The target is a zinc uptake regulator of the Fur family, from Pseudomonadota: MSVDIEQIIKKSREVCASAGTKLTHKRKNVLMVLLASATPLSAYEIVDRYKAQFQESLPVMSVYRMLDFLIQEKLVHKLETAGQYMSCAHIACDHQHETPQFLICDRCGSVKEVGIKKRIIEELERSIQSTGFMLAQKQLELHGVCEHCQSHPA

The starting binder is a nanobody: QVQLQESGGGLVQAGGSLRLSCAASGQTSSIAYAGWFRQAPGKEREFVALISLSDGRTYYADSVQGRFTISRDNAETTVYLQMNSLKPEDTAVYYCAADGGDENDDYEDPDYWGQGTQVTVSS

Predicted structure:
């Protein structure tokens, strides 16, 4: 979790302004809930945390619309297999990664966002296409066991 | 300025499937989101599914995740709800709804609603 949340919010406003959109107060607050979380959250968990932090209830549909906006602005990622959401690790970063890849720990639920070079993703796509299968999404969600959980068996 | 008309409701046995359609007419280019809600007798209207019309991302209530699929035709104006593995508790009036996705993030209610179509799941 970045302790520099103010810098991330400032950059997020700049990203939205450059795209001709606005990071409204409630959109920012949803992003802040995700930035404060050590693990990805479902939309219902976001509702609970938002109420706890800001003393205001959001309807679930409103949360989904705000998440959709944040994903469109590349400030938030949706983890498709779990139906959960996390802030983008690269909001304040100048490095360019074409497709984020996610390493998901099945023991503790932690998620690590990694950059994978475009050439490697293209080679994967070519191998898959040779089987006649068309890849529906380029975001990899790879399941495994993180270093901490490997060291601390249940 | 947008009119929504549902179709495809009916009676179906538990475990069966049904496909709802929602045809939109009018100023449909102003719509950013489309979705489905349902209301069982004596209960509040509840969210079922949402699709973002700009890039097709979908969102589902937990109670229908994995059983229901929201989709749209490529030409634009029809939204579908494919309902599989139906259960008696899915019995409700299903409403199509649409929203412009404007700056009013505080507003929960969609801008436009259909009149609803009854889905009844028998045991």
């Amino acid at each position: 979790m970045s302790v520099d949340i103010e810098q991330i919010i400032k950059k997020s406003r700049e990203v939205c302004a450059s795209a001709g959109t606005k990071l409204t107060h409630k959109r920012k607050n949803v992003l802040m809930v995700l930035l404060a979380s050590a693990t990805p959250l479902s939309a219902y968990e976001i509702v609970d945390r938002y109420k706890a932090q800001f003393q205001e209830s959001l309807p679930v549909m409103s949360v989904y619309r705000m998440l959709d906006f944040l994903i469109q602005e590349k400030l938030v990622h949706k983890l498709e297999t779990a139906g959960q959401y996390m802030s983008c690790a690269h909001i304040a970063c100048d490095h360019q990664h074409e497709t984020p890849q996610f390493l998901i720990c099945d023991r503790c639920g932690s998620v690590k966002e990694v950059g994978i070079k475009k050439r490697i993703i293209e080679e994967l796509e070519r191998s898959i296409q040779s089987t006649g299968f068309m890849l529906a999404q380029k975001q990899l969600e790879l399941h495994g066991v993180c270093e901490h959980c490997q060291s601390h068996p249940a | 300025q947008v009119q929504l008309q549902e179709s495809g409701g009916g009676l179906v046995q538990a475990g069966g499937s049904l496909r709802l359609s929602c045809a939109a007419s009018g100023q449909t280019s102003s719509i950013a989101y489309a979705g489905w809600f349902r209301q069982a007798p004596g209960k509040e209207r509840e969210f079922v599914a949402l699709i973002s019309l700009s890039d097709g991302r979908t969102y589902y209530a937990d109670s229908v995740q994995g059983r229901f699929t929201i989709s749209r035709d490529n030409a634009e104006t029809t939204v579908y709800l494919q309902m599989n593995s139906l259960k008696p508790e899915d019995t409700a009036v299903y409403y199509c709804a649409a929203d412009g996705g404007d700056e009013n993030d505080d507003y929960e209610d969609p801008d436009y609603w259909g009149q609803g179509t009854q889905v009844t799941v028998s045991s």

The site centers on a target helix bearing Met61, Tyr64, Arg65 and Asp68. Binder framework residues Phe37 and Phe47 rest against Met61 and Tyr64, CDR1 and CDR2 gather around Asp68, and the acidic CDR3 reaches toward the target's Arg65, Lys26 and Arg27. All structures and effects on binding described here are computed, not measured, and may be mistaken.

The first step, Arg57→Leu in CDR2, is predicted to be neutral. The arginine forms a salt bridge with target Asp68, hydrogen-bonds to its backbone and lies against Ile71, whereas leucine only grazes both residues. New hydrogen bonds from binder Ser54 and Asp55 to target Gln72 may offset the loss. The starting design remains the current lead.

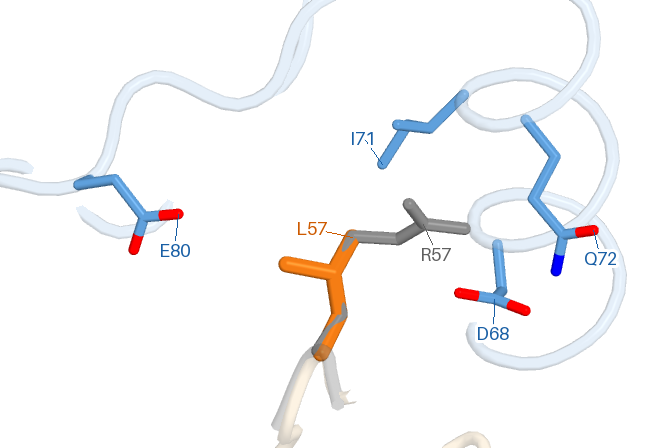
Arg57→Leu, with the old side chain in gray, the new one in orange, and target Asp68, Ile71, Gln72 and Glu80 in blue. Only one of the repeated predictions is pictured each time, with dashes for its possible hydrogen bonds; the discussion ignores those that don't recur across predictions.

With Asp102→Gln/Asp106→Glu in CDR3, computed binding holds steady. Binder position 102 skims target Arg27 with either side chain. Glu106 keeps the negative charge of the aspartate but loses its salt bridge to target Lys26, suggesting that this pairing is dispensable here. Neither substitution is kept.

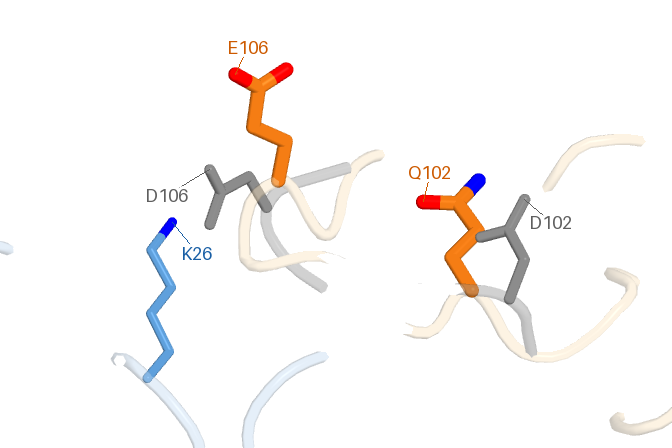
Asp102→Gln/Asp106→Glu, shown with target Lys26.

Tyr33→Phe in CDR1 is predicted to stabilize the complex. Removing the hydroxyl costs a hydrogen bond to target Asp68, but the ring still lies against Arg65 and Asp68. Elsewhere, binder Phe47 and Leu50 settle against target Val60 and Met61, respectively. A hydroxyl must shed water to enter an interface, and this one may not repay that cost. The variant becomes the current lead.

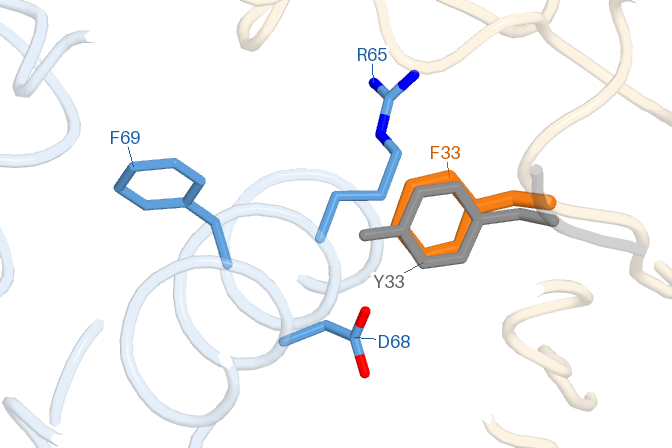
Tyr33→Phe beside target Arg65, Asp68 and Phe69.

Next comes Asp99→Tyr in CDR3, and predicted affinity increases. A salt bridge to target Arg65 gives way to an aromatic ring lying against both Arg65 and Met61. Arginine offers a long aliphatic stem and a flat face as well as a charge, so covering it may be worth more here than pairing with it. Binder Ser54 and Asp55 also gain hydrogen bonds to target Gln72, while CDR2 contacts with target Lys78 and Tyr85 lapse. Tyr99 is carried forward.

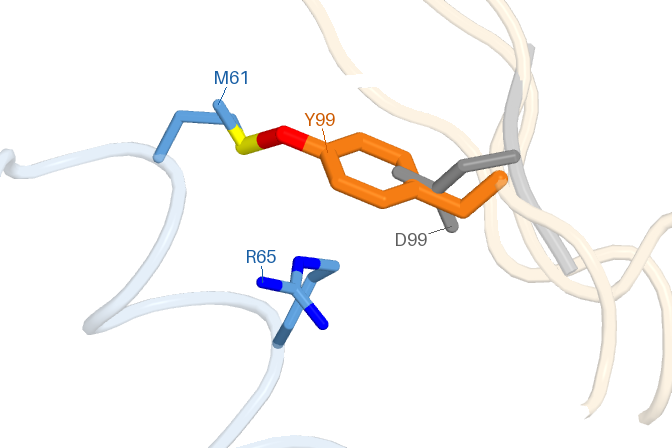
Asp99→Tyr with target Met61 and Arg65.

Tyr59→Asp in CDR2 is predicted to be strongly deleterious. The tyrosine nestles against target Tyr64 and Asp68 and hydrogen-bonds to the latter. The variant cannot be placed reliably on the target, so its contacts are unknown, but losing the ring and bringing a negative charge near Asp68 are plausible causes. It is discarded.

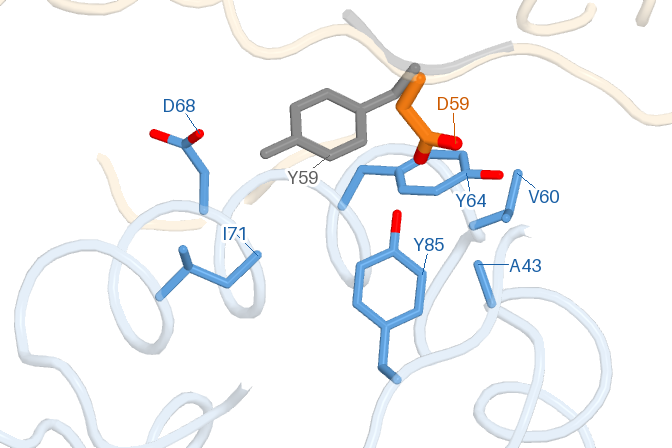
Tyr59→Asp laid onto the earlier design's pose, near target Tyr64, Asp68, Ile71 and Tyr85.

After Arg57→Val/Glu108→Asn, the modelled interaction gets much weaker, and no dependable binding arrangement emerges. In the current lead, Arg57 leans on target Ile71 and pairs with Glu80, while Glu108 in CDR3 pairs with target Lys26 and lies along Leu58 and Pro59. Shorter, uncharged side chains cannot form those salt bridges, although the share of each substitution is unresolved. Both are dropped.

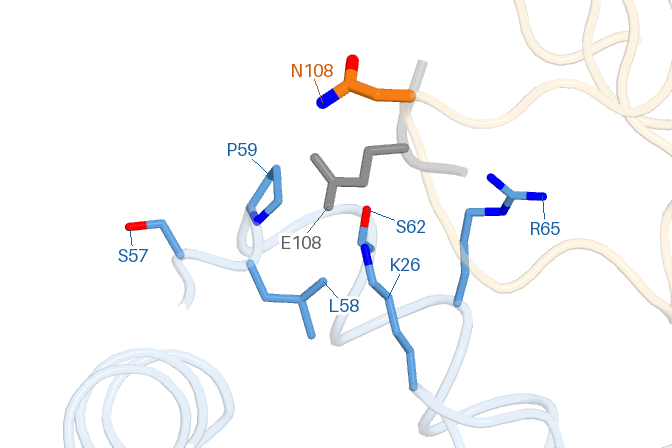
Glu108→Asn among target Lys26, Leu58, Pro59, Ser62 and Arg65.

Tyr99→Ser makes computed binding go down. Serine hydrogen-bonds to target Arg65 but gives up the ring's packing against Arg65 and Met61. CDR2 regains its contacts with target Lys78 and Tyr85 and loses those with Gln72. Since both aspartate and serine fare worse than tyrosine, a broad surface seems more useful here than a small polar partner. Tyr99 stays.

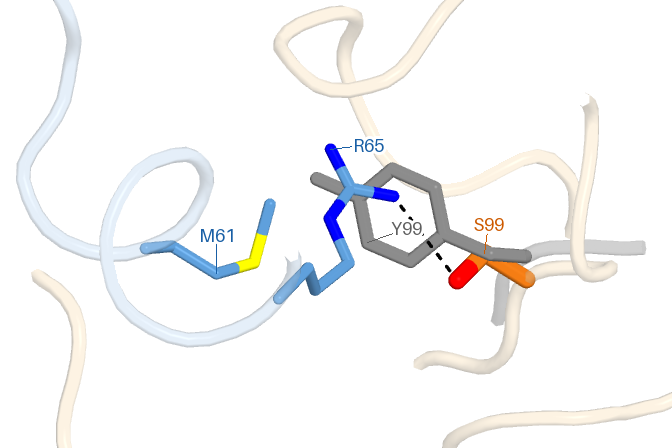
Tyr99→Ser with target Met61 and Arg65.

The pair Phe33→Tyr/Tyr59→Asn is predicted to destabilize the complex severely. It alters both binder rings that flank target Asp68, and leaves no trustworthy structure to inspect. Tyr33 is tolerated in the starting design, whereas aspartate at position 59 is not tolerated, so suspicion falls on the loss of Tyr59, though this step does not isolate it. The current lead stands.

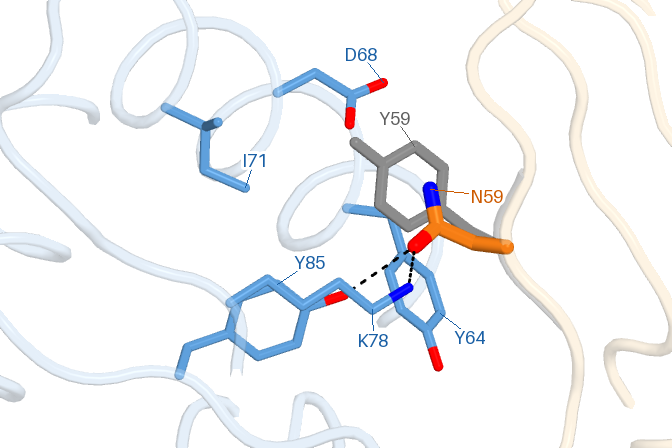
Tyr59→Asn amid target Tyr64, Asp68, Ile71, Lys78 and Tyr85.

With Ser54→Arg/Asp55→Thr in CDR2, the modelled interaction gets stronger. Binder Asp55 sits close to the like charge of target Asp68, whereas neutral threonine fits against that residue and hydrogen-bonds to it. Both substituted positions give up their bonds to target Gln72, which binder Arg57 now engages, and Arg54 finds no lasting partner. Relief of charge repulsion is a reasonable explanation, but neither substitution is tested alone. Both enter the current lead.

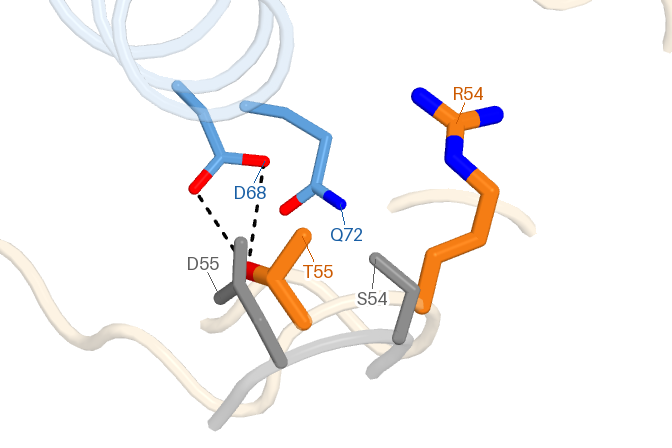
Ser54→Arg/Asp55→Thr beside target Asp68 and Gln72.

Asp105→Ala/Tyr107→Asp in CDR3 leaves predicted affinity about the same. Binder position 105 goes from brushing target Arg65 to bonding with it through the backbone, as position 107 does both before and after. Binder Asp102 gains a salt bridge to target Arg27, while Asp106 loses its packing against target Thr24. These shifts may cancel, and the pair is not retained.

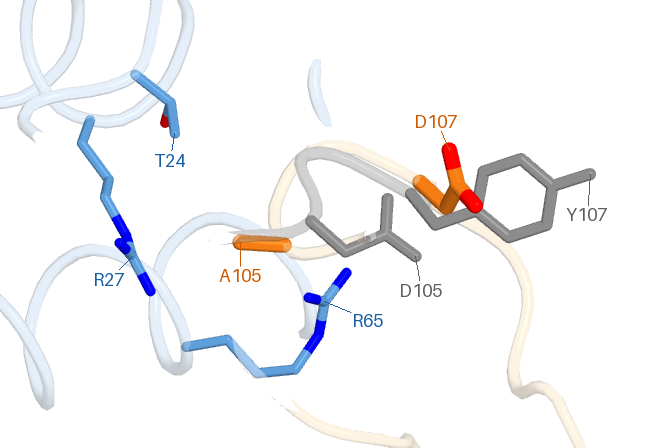
Asp105→Ala/Tyr107→Asp with target Thr24, Arg27 and Arg65.

On its own, Tyr107→Asp is also predicted to be neutral. The hydrogen bond to target Arg65 comes from the main chain and survives, which probably explains why such different side chains are interchangeable. The current lead keeps Tyr107.

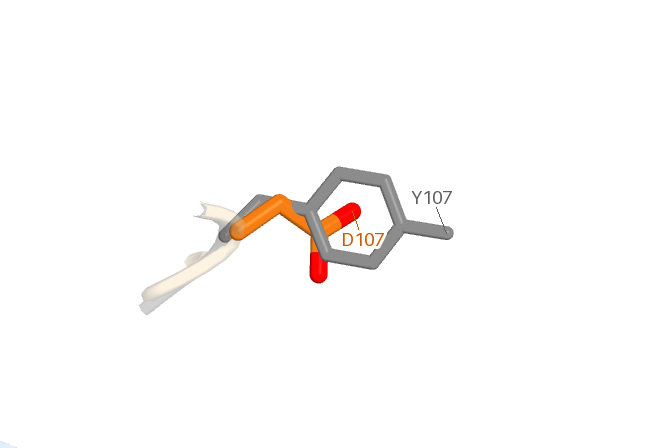
Tyr107→Asp, with no target residue close enough to be drawn.

When Leu50→Gln/Tyr107→Thr is introduced, predicted affinity decreases. Leu50 in CDR2 makes only glancing contact with target Met61, Tyr64 and Arg65, while glutamine bonds to the Met61 backbone and presses against Arg65. Binder Thr107 keeps the main-chain bond, and Asp105 gains a salt bridge to target Arg27. However, binder Thr55 loses its packing against target Asp68, and Asp106 its bonds to the backbone of target His25 and Lys26. A polar group at position 50 may unsettle the wider fit, though its effect is not isolated. The pair is rejected.

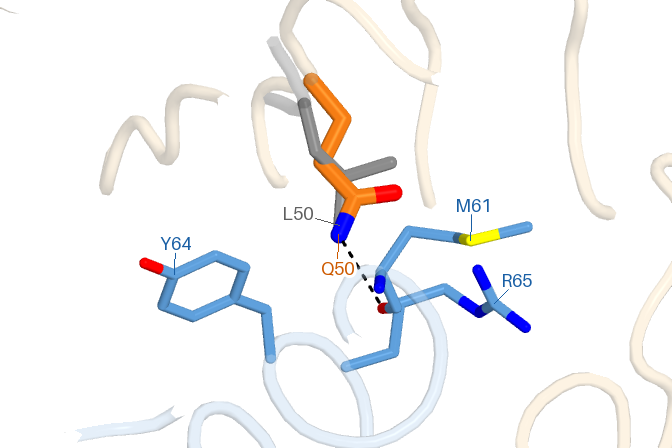
Leu50→Gln facing target Met61, Tyr64 and Arg65.

Tyr59→Asp is tried again, now alongside Arg54 and Thr55, and computed binding goes down sharply. The ring that meets target Tyr64 and Asp68 is gone, along with its hydrogen bond, and again no credible placement results. Removing a nearby negative charge from CDR2 apparently does not make aspartate acceptable here, and Tyr59 stays.

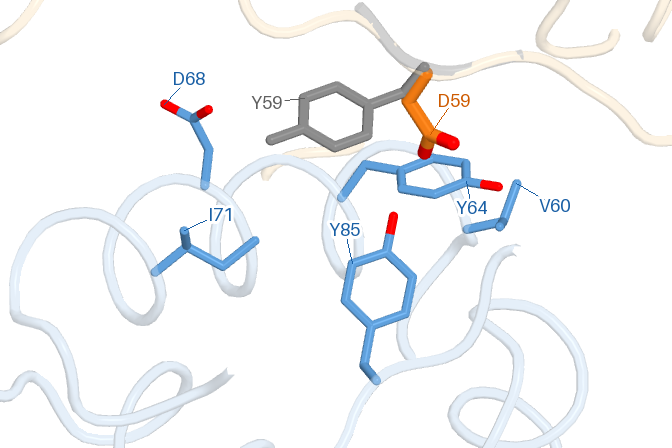
Tyr59→Asp superimposed on the earlier design's pose, with target Val60, Tyr64, Asp68, Ile71 and Tyr85.

Glu108→Asp/Pro110→Phe in CDR3 leaves the modelled interaction essentially unchanged. The shorter acid gives up packing against target Lys26 and Leu58, but keeps the Lys26 salt bridge, adds one to Arg65 and still bonds to Ser62. Binder Phe110 merely brushes target Met61, where the proline has no persistent contact. Neither substitution is adopted.

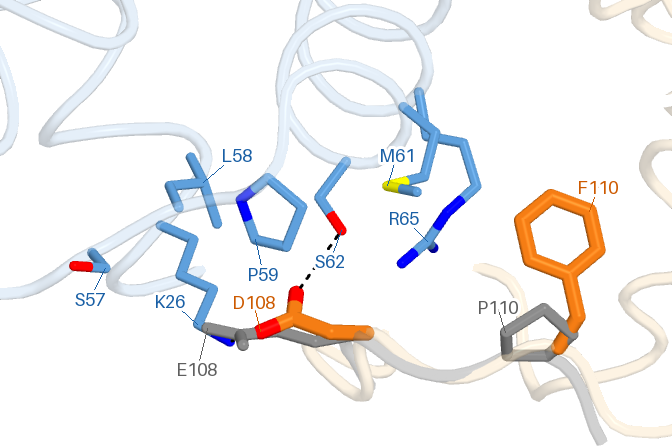
Glu108→Asp/Pro110→Phe with target Lys26, Leu58, Met61, Ser62 and Arg65.

Tyr107→Glu has no appreciable effect on computed binding. Like the other residues tried at this position, glutamate holds target Arg65 through its backbone, so the side chain again appears to matter little. The current lead is unchanged.

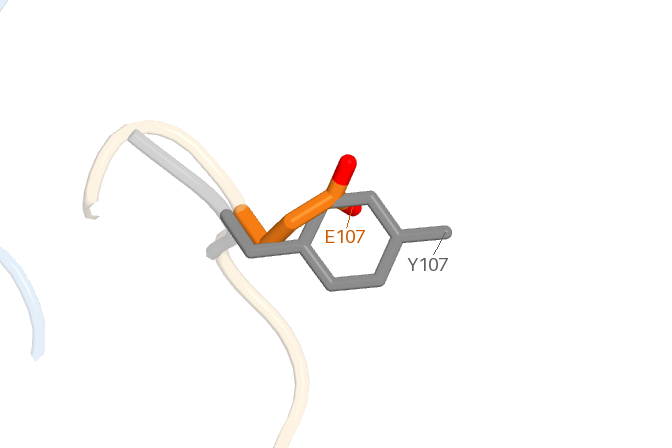
Tyr107→Glu, with no target residue near enough to appear.

Glu108→Pro is predicted to be neutral. Proline rests against target Pro59 but forfeits the salt bridge to Lys26, the packing against Leu58 and the bond to Ser62. Binder Asp106 also loses contacts with target Thr24 and His25. The contacts do not explain why these losses cost so little. Glu108 is retained.

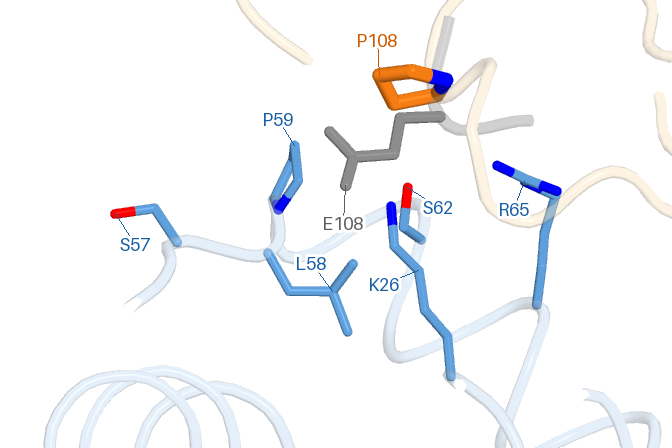
Glu108→Pro among target Lys26, Leu58, Pro59 and Ser62.

With Glu103→Asp in CDR3, predicted affinity stays level. Shortening the side chain preserves both its charge and the backbone hydrogen bond to target Arg27, although binder Asp106 no longer nestles against target Thr24. The substitution is set aside.

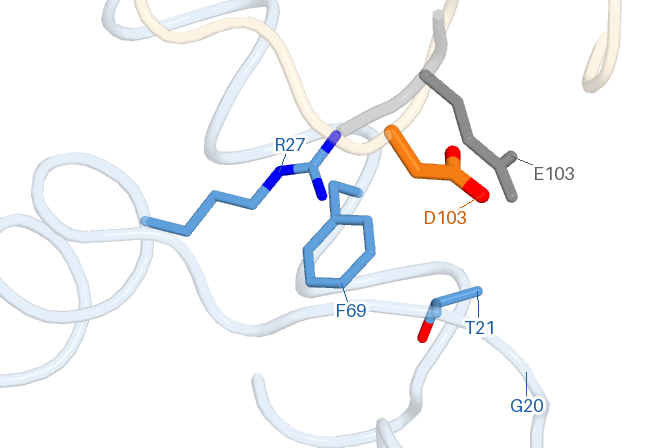
Glu103→Asp near target Gly20, Thr21, Arg27 and Phe69.

The best design overall carries Tyr33→Phe/Ser54→Arg/Asp55→Thr/Asp99→Tyr. Its predicted binding is far stronger than that of the starting nanobody, and its interface is modelled with moderate confidence. Its sequence is: QVQLQESGGGLVQAGGSLRLSCAASGQTSSIAFAGWFRQAPGKEREFVALISLRTGRTYYADSVQGRFTISRDNAETTVYLQMNSLKPEDTAVYYCAAYGGDENDDYEDPDYWGQGTQVTVSS

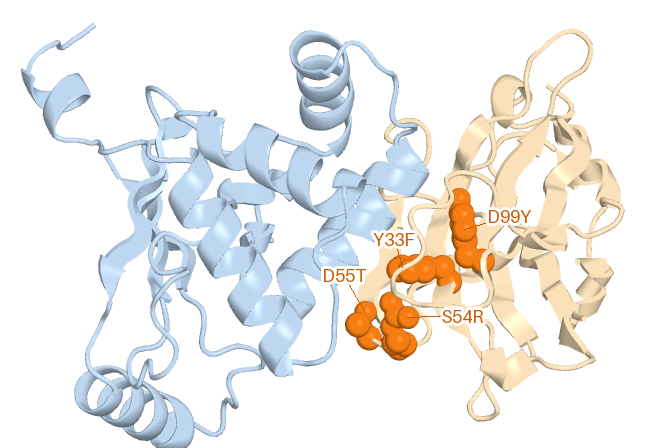
The whole final complex, with the target in pale blue, the binder in pale orange and the side chains that differ from the start as orange spheres.

Against this target, the predictions favor aromatic side chains along the helix from Met61 to Asp68. On the binder, these are phenylalanine at 33 and tyrosine at 99 against target Arg65, and above all Tyr59 against target Tyr64 and Asp68. Framework Phe37 and Phe47 cover target Met61, though neither is varied. Around target Asp68, the favored arrangement is a set of neutral or positive hydrogen-bond donors, binder Ser52, Thr55, Arg57 and Tyr59, with Thr55 tested only together with Arg54, and Arg57 replaceable by leucine in the starting design.

CDR3 positions 102 to 110, which run past the target's basic Lys26 and Arg27, tolerate varied side chains without predicted gain, especially where contact is through the backbone. The predictions argue against small polar residues at binder positions 59 and 99. Less certainly, because the evidence comes from paired substitutions, they also disfavor an acid at 55 beside target Asp68, glutamine at 50, and removing the charges at 57 and 108 together.